Substitutions in a nanobody against an FHA domain protein

The starting design is a nanobody modelled with its CDR2 loop lying along a strand of the target, an FHA domain protein from Butyrivibrio crossotus. Every structure and every effect on binding described here comes from computation, not experiment. Residues are numbered sequentially along each chain, not by an antibody scheme.

Target sequence: MDSESLNKRGYIEGIRGVYAGYIIELEQGEQLIIGSSGSEANLVIRSDNVSSMHCVITCNGIVGSYIVTDFSKEGTYLSDGTRLSYGNPAIVPANTIVYIGDIENAFKVR

Starting nanobody: QVQLQESGGGLVQAGGSLRLSCAASGNTSSINSMGWYRQAPGKEREFVASILRNGLIIYADSVKGRFTISRDNAKNTVYLQMNSLKPEDTAVYYCAVSTRLDLPPREDDYYWGQGTQVTVSS

The binder's Ile57, Tyr59 and Asp61 form backbone hydrogen bonds with the target's Glu25, Ile23 and Gly21, respectively. Around them, the binder's Phe47, Leu56 and Ile58 cover a largely hydrophobic patch that includes target Tyr22, Ile24 and Leu32. CDR3 reaches target Tyr19, Val44 and Arg46. Each round alters the binder and is compared with the current lead, initially this design.

Problem: Arg100 in CDR3 sits near a like charge, the target's Arg46. Does the Arg100Gln variant enhance predicted binding?

Solution: No, predicted binding is essentially unaltered, and the lead stays. Gln100 removes the like-charge pairing but finds no lasting partner, which suggests that any repulsion costs little.

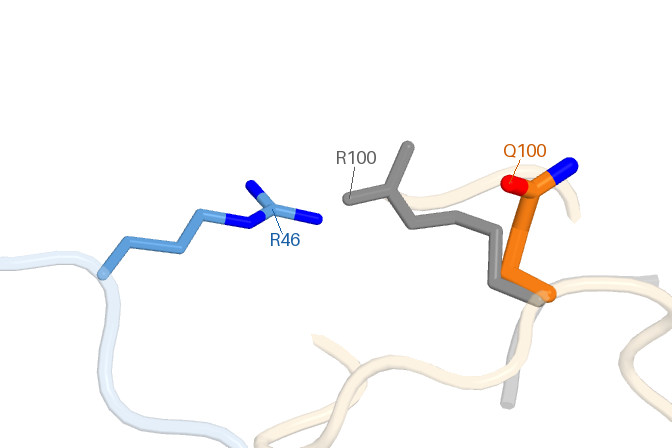
Arg100Gln beside target Arg46, with the old side chain gray, the new one orange and target residues blue. Here and below, any dashes link polar atoms that lie close in one sampled model; only those that persist from model to model count as bonds in the text.

Problem: Leu56 in CDR2 rests against the target's Ile24, Leu32 and Asn42. How would you describe the predicted impact of Leu56Phe on binding?

Solution: Strongly negative, most likely, so it is dropped. The variant cannot be placed reliably on the target. A rigid aromatic ring may fit poorly where the smaller leucine sits.

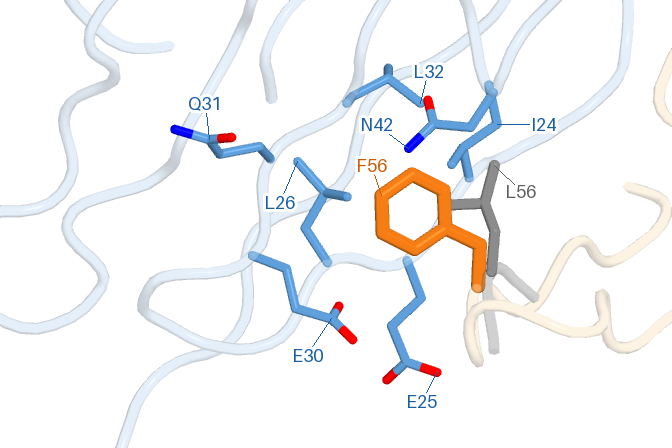
Leu56Phe with target Ile24, Leu26, Leu32 and Asn42.

Problem: This round changes Leu56 on its hydrophobic patch, Tyr59 at target Ile23, Arg100 near target Arg46, and Asp102, which touches target Val44 and forms a salt bridge with Arg46. Could you tell me whether Leu56Trp/Tyr59Trp/Arg100Gln/Asp102Ile weakens or strengthens the modelled grip?

Solution: It weakens the modelled grip greatly and is discarded. No dependable binding arrangement emerges. Bulk at 56 and loss of the acid at 102 are plausible causes, but the round cannot separate them from the other changes.

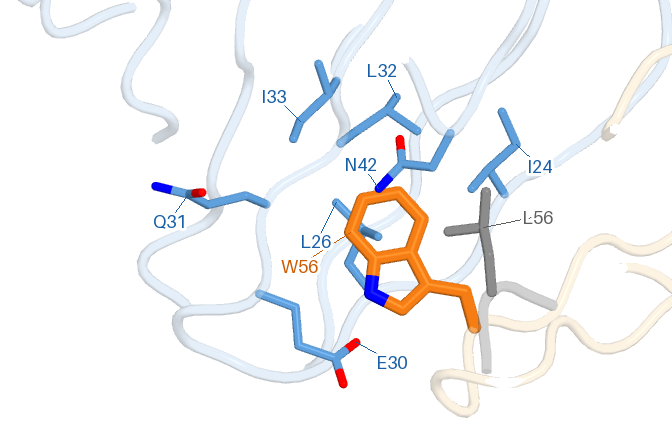
Leu56Trp with target Ile24, Leu26, Leu32 and Asn42.

Problem: In CDR2, Asn54 grazes target Asn42, Leu56 meets Ile24 and Leu32, and Ile57 bonds to the backbone of Glu25; in CDR3, Asp102 pairs with target Arg46. If we make Asn54Ser/Leu56Pro/Ile57Thr/Asp102Lys, do we lose predicted affinity?

Solution: Yes, predicted affinity falls steeply, and the lead stays. The position of the binder becomes uncertain. Proline could distort the backbone beside the paired strand, and Lys102 would face a like charge, though neither is tested alone.

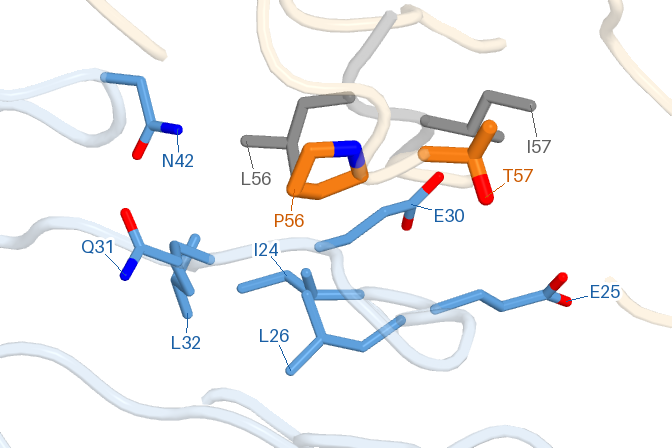
Leu56Pro and Ile57Thr with target Ile24, Glu25, Leu32 and Asn42.

Problem: Leu56 still lies against target Ile24, Leu32 and Asn42. Does the Leu56Ile variant enhance predicted binding?

Solution: Yes, it greatly enhances predicted binding and becomes the current lead. Ile56 keeps target Leu32 and now meets Leu26 and Glu30. Elsewhere, binder Lys64 gains a salt bridge with Glu25, Ala60 meets Tyr22 and Asp61 settles against Gly21, while Ile58 leaves Tyr22 and Asp61 loses a salt bridge with Arg110. Isoleucine branches next to the backbone and favors extended conformations, so it may seat this segment better without adding bulk.

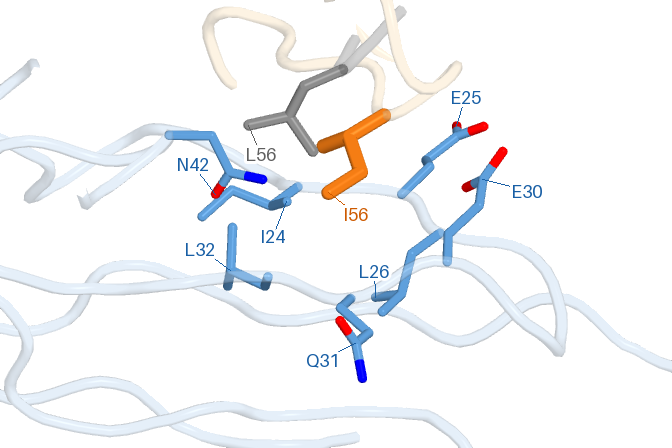
Leu56Ile with target Ile24, Leu26, Glu30 and Leu32.

Problem: Ile57 in CDR2 holds target Glu25 through a backbone hydrogen bond. How would you describe the predicted impact of Ile57Val?

Solution: Negative, most likely, and Ile57 stays. Val57 keeps the bond and also leans against Glu25, so the contacts do not explain the decline.

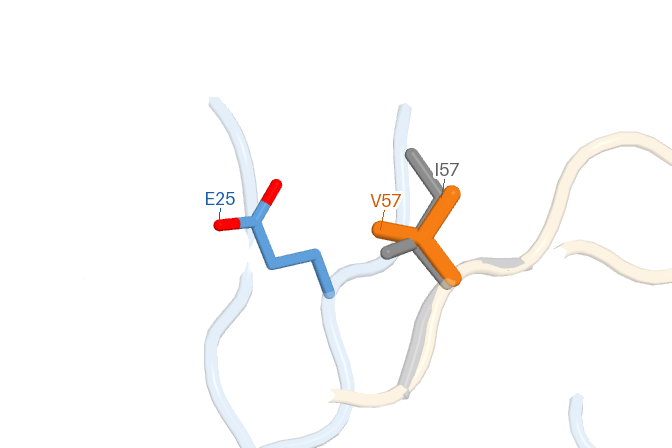
Ile57Val beside target Glu25.

Problem: In the current lead, Asn54 bonds to the backbone of target Gln31, Ile57 pairs with Glu25, Leu103 touches Tyr19 and Tyr22, and Asp109 in CDR3 has no lasting partner. Does Asn54Ser/Ile57Lys/Leu103Tyr/Asp109Pro weaken or strengthen the modelled grip?

Solution: It strengthens the modelled grip, and all four substitutions enter the lead. Lys57 keeps the backbone bond, Ser54 only brushes target Asn42, Tyr103 only brushes Arg46, and Pro109 stays clear. Binder Ile58 regains Tyr22, Leu101 meets Gly38 and Asp102 meets Val44, while the contacts of Ile56 with Glu30, Ala60 with Tyr22 and Asp61 against Gly21 fade. The benefit may come from the loops resettling, but no single substitution can be credited.

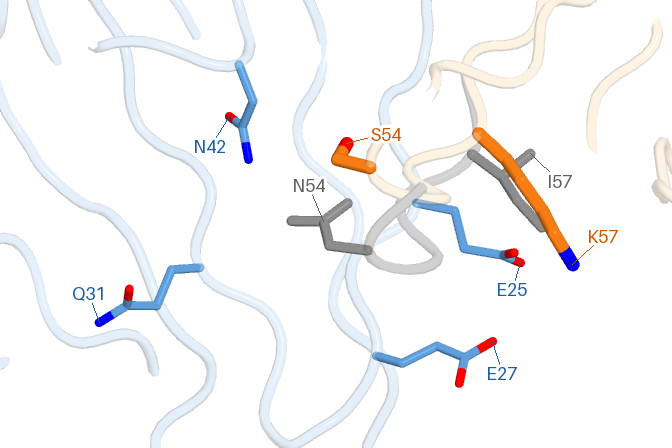
Ile57Lys and Asn54Ser with target Glu25, Glu27, Gln31 and Asn42.

Problem: Leu101 in CDR3 lies against Gly38 in a target loop. If we make Leu101Phe, do we lose predicted affinity?

Solution: No, predicted affinity is kept, though without a gain, so Leu101 remains. The ring covers target Gly38 and Ser39, which probably offer too little hydrophobic surface to reward it.

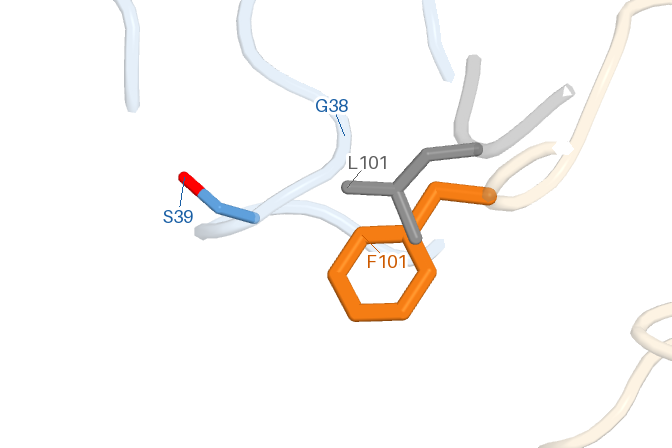
Leu101Phe with target Gly38 and Ser39.

Problem: Ile58 in CDR2 sits against target Tyr22 and Ile24. Does the Ile58Tyr variant enhance predicted binding?

Solution: No, it sharply reduces predicted binding and is set aside. Tyr58 keeps both partners and reaches target Tyr19 and Leu43, but binder Arg106 loses its hydrogen bond to the backbone of Val18. The ring may crowd the space between CDR3 and the target.

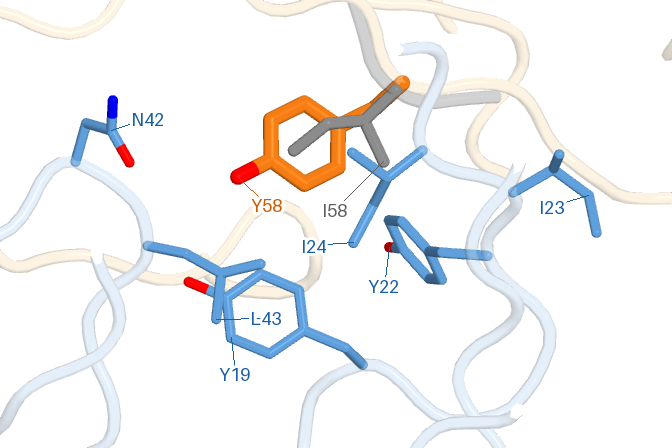
Ile58Tyr with target Tyr19, Tyr22, Ile24 and Leu43.

Problem: Leu52 in CDR2 only skims target Asn42. How would you describe the predicted impact of Leu52Arg?

Solution: Negligible, most likely, and the lead is unchanged. Arg52 brushes target Tyr19, Asn42 and Leu43, while binder Lys57 comes near the like-charged Arg9. Position 52 seems peripheral enough to tolerate a long, charged side chain.

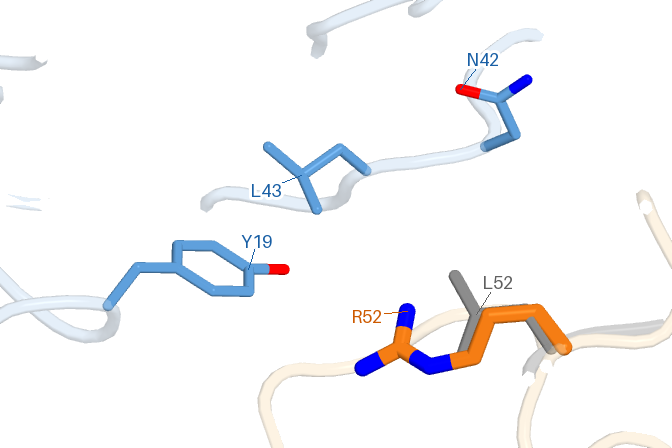
Leu52Arg with target Tyr19, Asn42 and Leu43.

Problem: Ile58 covers target Tyr22 and Ile24. Could you tell me whether Ile58Lys weakens or strengthens the modelled grip?

Solution: It weakens the modelled grip severely, so Ile58 stays. The model finds no trustworthy placement. Lysine probably fits poorly here, bringing a charge onto hydrophobic surface.

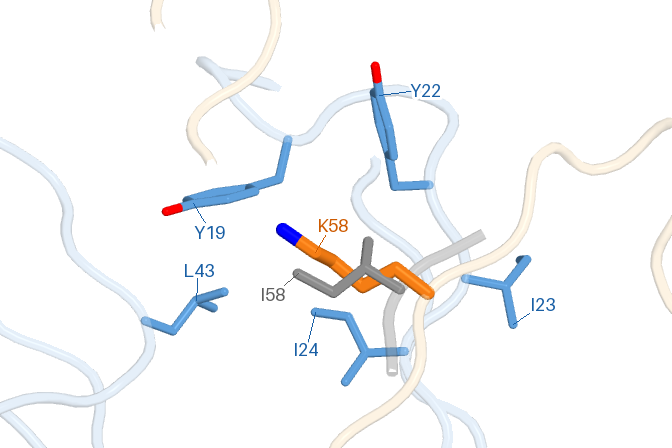
Ile58Lys with target Tyr19, Tyr22, Ile24 and Leu43.

Problem: Ile58 meets target Tyr22 and Ile24, while in CDR3 Asp102 touches Val44, Tyr103 grazes Arg46, and Pro105 rests on Tyr19 and Tyr22. If we make Ile58His/Asp102Val/Tyr103Phe/Pro105Ala, do we lose predicted affinity?

Solution: Yes, predicted affinity falls heavily, and none is kept. The complex cannot be modelled with confidence. A polar ring at 58 is one suspect and the loss of proline against the tyrosines another, but their effects cannot be separated.

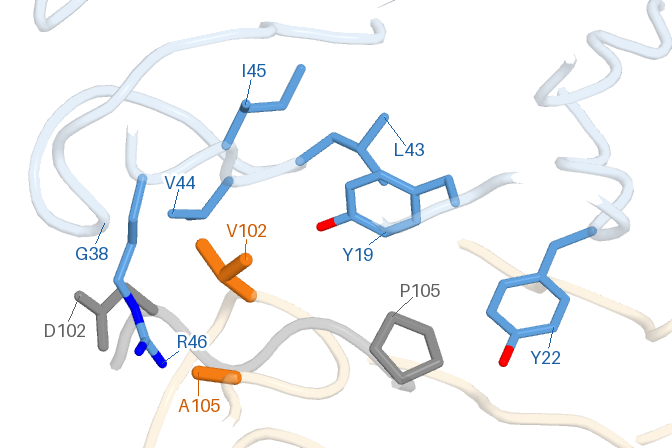
Asp102Val and Pro105Ala, laid onto the earlier design's pose, with target Tyr19, Tyr22, Val44 and Arg46.

Problem: Tyr59 in CDR2 bonds to the backbone of target Ile23 and lies against Glu25. Does the Tyr59Lys variant enhance predicted binding?

Solution: No, it reduces predicted binding, and Tyr59 stays. Lys59 keeps both contacts and adds a salt bridge with Glu25, and binder Ile56 regains Glu30. The contacts alone do not explain the loss. Perhaps an exposed charge pair is worth less than the ring, particularly as binder Lys64 already pairs with Glu25.

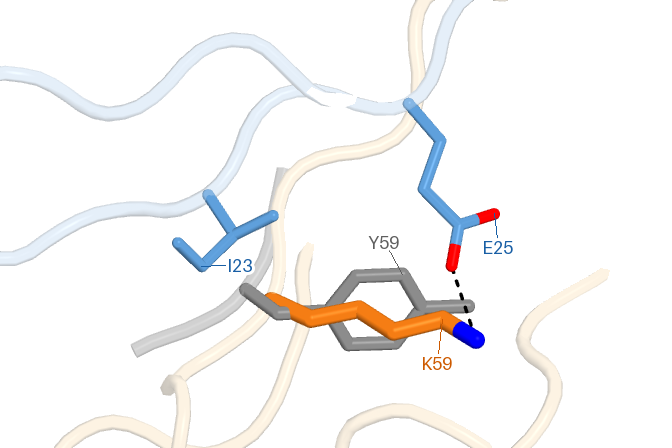
Tyr59Lys with target Ile23 and Glu25.

Problem: Pro104 in CDR3 rests on Val18 and Tyr19 in a target loop. How would you describe the predicted impact of Pro104Val?

Solution: Positive, most likely, and Val104 joins the current lead. It touches the same target residues, so the contacts give no clear reason. Valine remains small and hydrophobic while freeing the backbone from proline's ring, which may let CDR3 fit more comfortably.

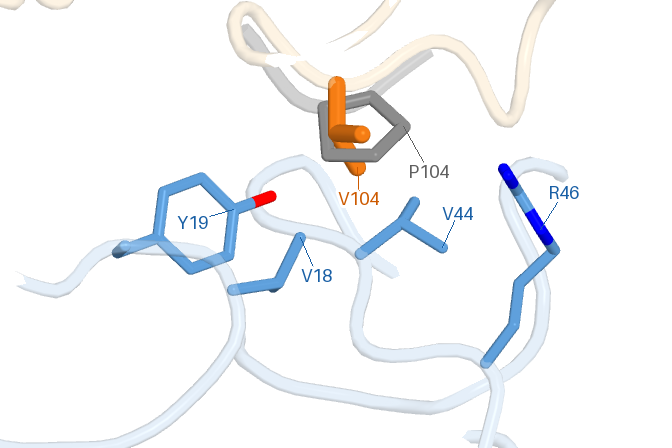
Pro104Val with target Val18, Tyr19, Val44 and Arg46.

Problem: Leu52 makes glancing contact with target Asn42. Does Leu52Ile weaken or strengthen the modelled grip?

Solution: Neither, the modelled grip is essentially unchanged, and Leu52 stays. Ile52 sits more firmly against Asn42, but a hydrophobic group probably gains little from this polar neighbor.

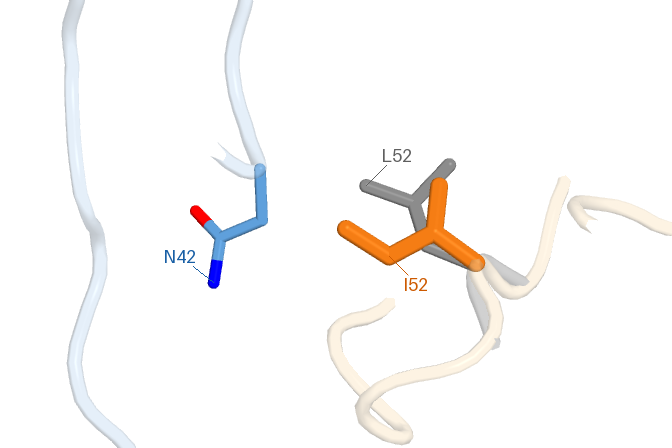
Leu52Ile beside target Asn42.

Problem: Leu52 remains at the edge of target Asn42. If we make Leu52Thr, do we lose predicted affinity?

Solution: No, predicted affinity is kept at about the same level, and the lead stands. Thr52 still only skims Asn42, which binder Ile56 now touches. With charged, hydrophobic and polar replacements faring alike, position 52 appears to contribute little.

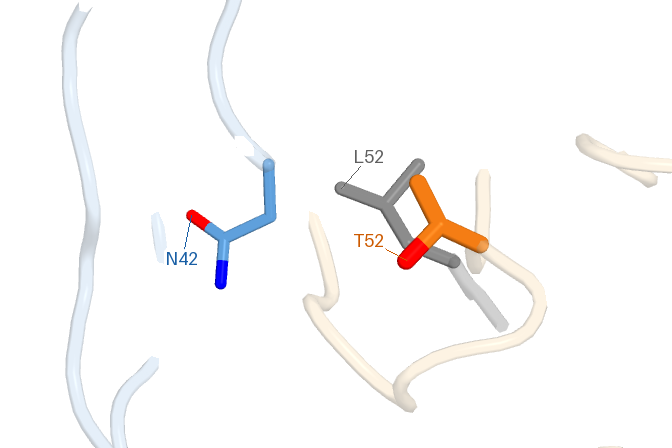
Leu52Thr beside target Asn42.

Problem: Ile58 lies against target Tyr22 and Ile24. Does the Ile58Phe variant enhance predicted binding?

Solution: No, it greatly reduces predicted binding and is dropped. Phe58 keeps Ile24 and reaches Tyr19 and Leu43, but leaves Tyr22. Binder Asp61 moves away from the like-charged Glu13 and loses its backbone bond with Gly21. Since tyrosine fares similarly, the difficulty is probably the ring's size and shape rather than a hydroxyl group.

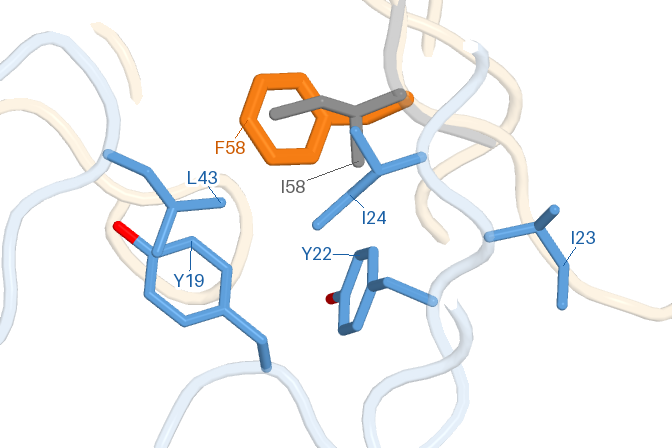
Ile58Phe with target Tyr19, Tyr22, Ile24 and Leu43.

Problem: Leu52 and Ser54 graze target Asn42, with Ser54 also near Glu30; Tyr59 meets Ile23 and Glu25, and Pro105 rests on Tyr19 and Tyr22. How would you describe the predicted impact of Leu52Ser/Ser54Asp/Tyr59Val/Pro105Phe?

Solution: Strongly negative, most likely, so the lead stays. Ser52 has no lasting contact, Asp54 brushes Asn42, Val59 keeps its backbone bond and lies against Ile23 and Glu25, and Phe105 keeps both tyrosines. Binder Ile56, Ile58 and Ala60 pick up Asn42, Tyr19 and Tyr22, respectively, but Ile58 loses Ile24 and Val104 loses Tyr19. That shift in the hydrophobic center may explain the decline, though it cannot be assigned to one substitution.

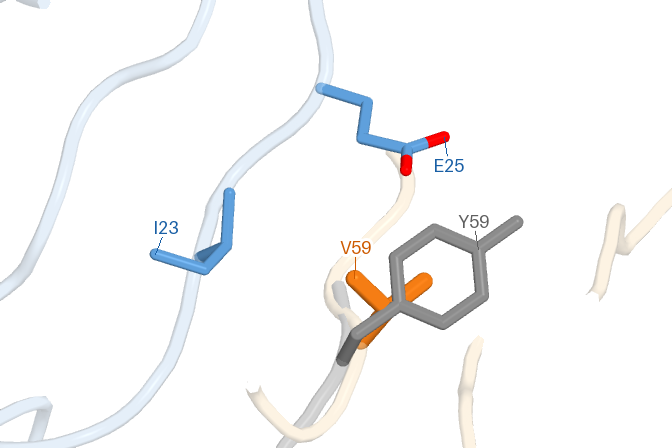
Tyr59Val with target Ile23 and Glu25.

The best design overall carries Asn54Ser/Leu56Ile/Ile57Lys/Leu103Tyr/Pro104Val/Asp109Pro. It is predicted to bind far better than the start, with a confidently modelled interface.

Final nanobody: QVQLQESGGGLVQAGGSLRLSCAASGNTSSINSMGWYRQAPGKEREFVASILRSGIKIYADSVKGRFTISRDNAKNTVYLQMNSLKPEDTAVYYCAVSTRLDYVPREDPYYWGQGTQVTVSS

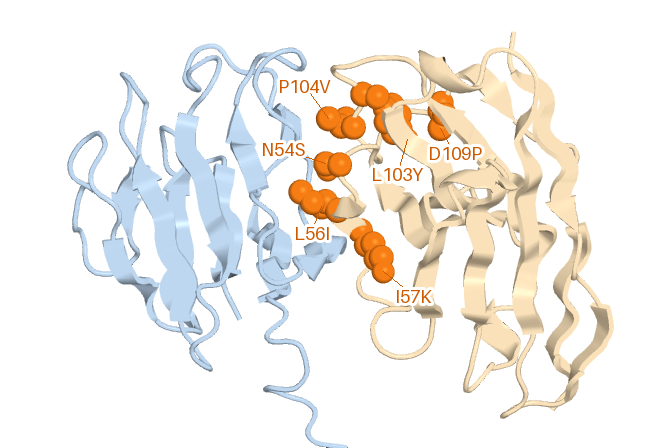
The final complex, with the target pale blue, the binder pale orange and side chains that differ from the start as orange spheres.

The predictions favor a binder that pairs its backbone at 57, 59 and 61 with the target's Glu25, Ile23 and Gly21, with compact hydrophobic side chains alongside. Isoleucine is preferred at 56, against target Leu26 and Leu32, and at 58, against Tyr22 and Ile24. Tyrosine is favored over lysine at 59. Framework Phe47 meets target Tyr22, and Lys64 pairs with Glu25.

In CDR3, the predictions favor valine at 104 against target Val18 and Tyr19. The best model also has Pro105 against Tyr19 and Tyr22, Arg106 bonding to the backbone of Val18 and Ala20, and the acids Asp102 and Glu107 pairing with Arg46, although none of these is tested alone. Binder positions 52, 100 and 101 tolerate the single substitutions tried. The predictions argue against aromatic rings at 56 or 58, lysine at 58, valine in place of isoleucine at 57, and assuming that an extra contact or salt bridge means a better fit.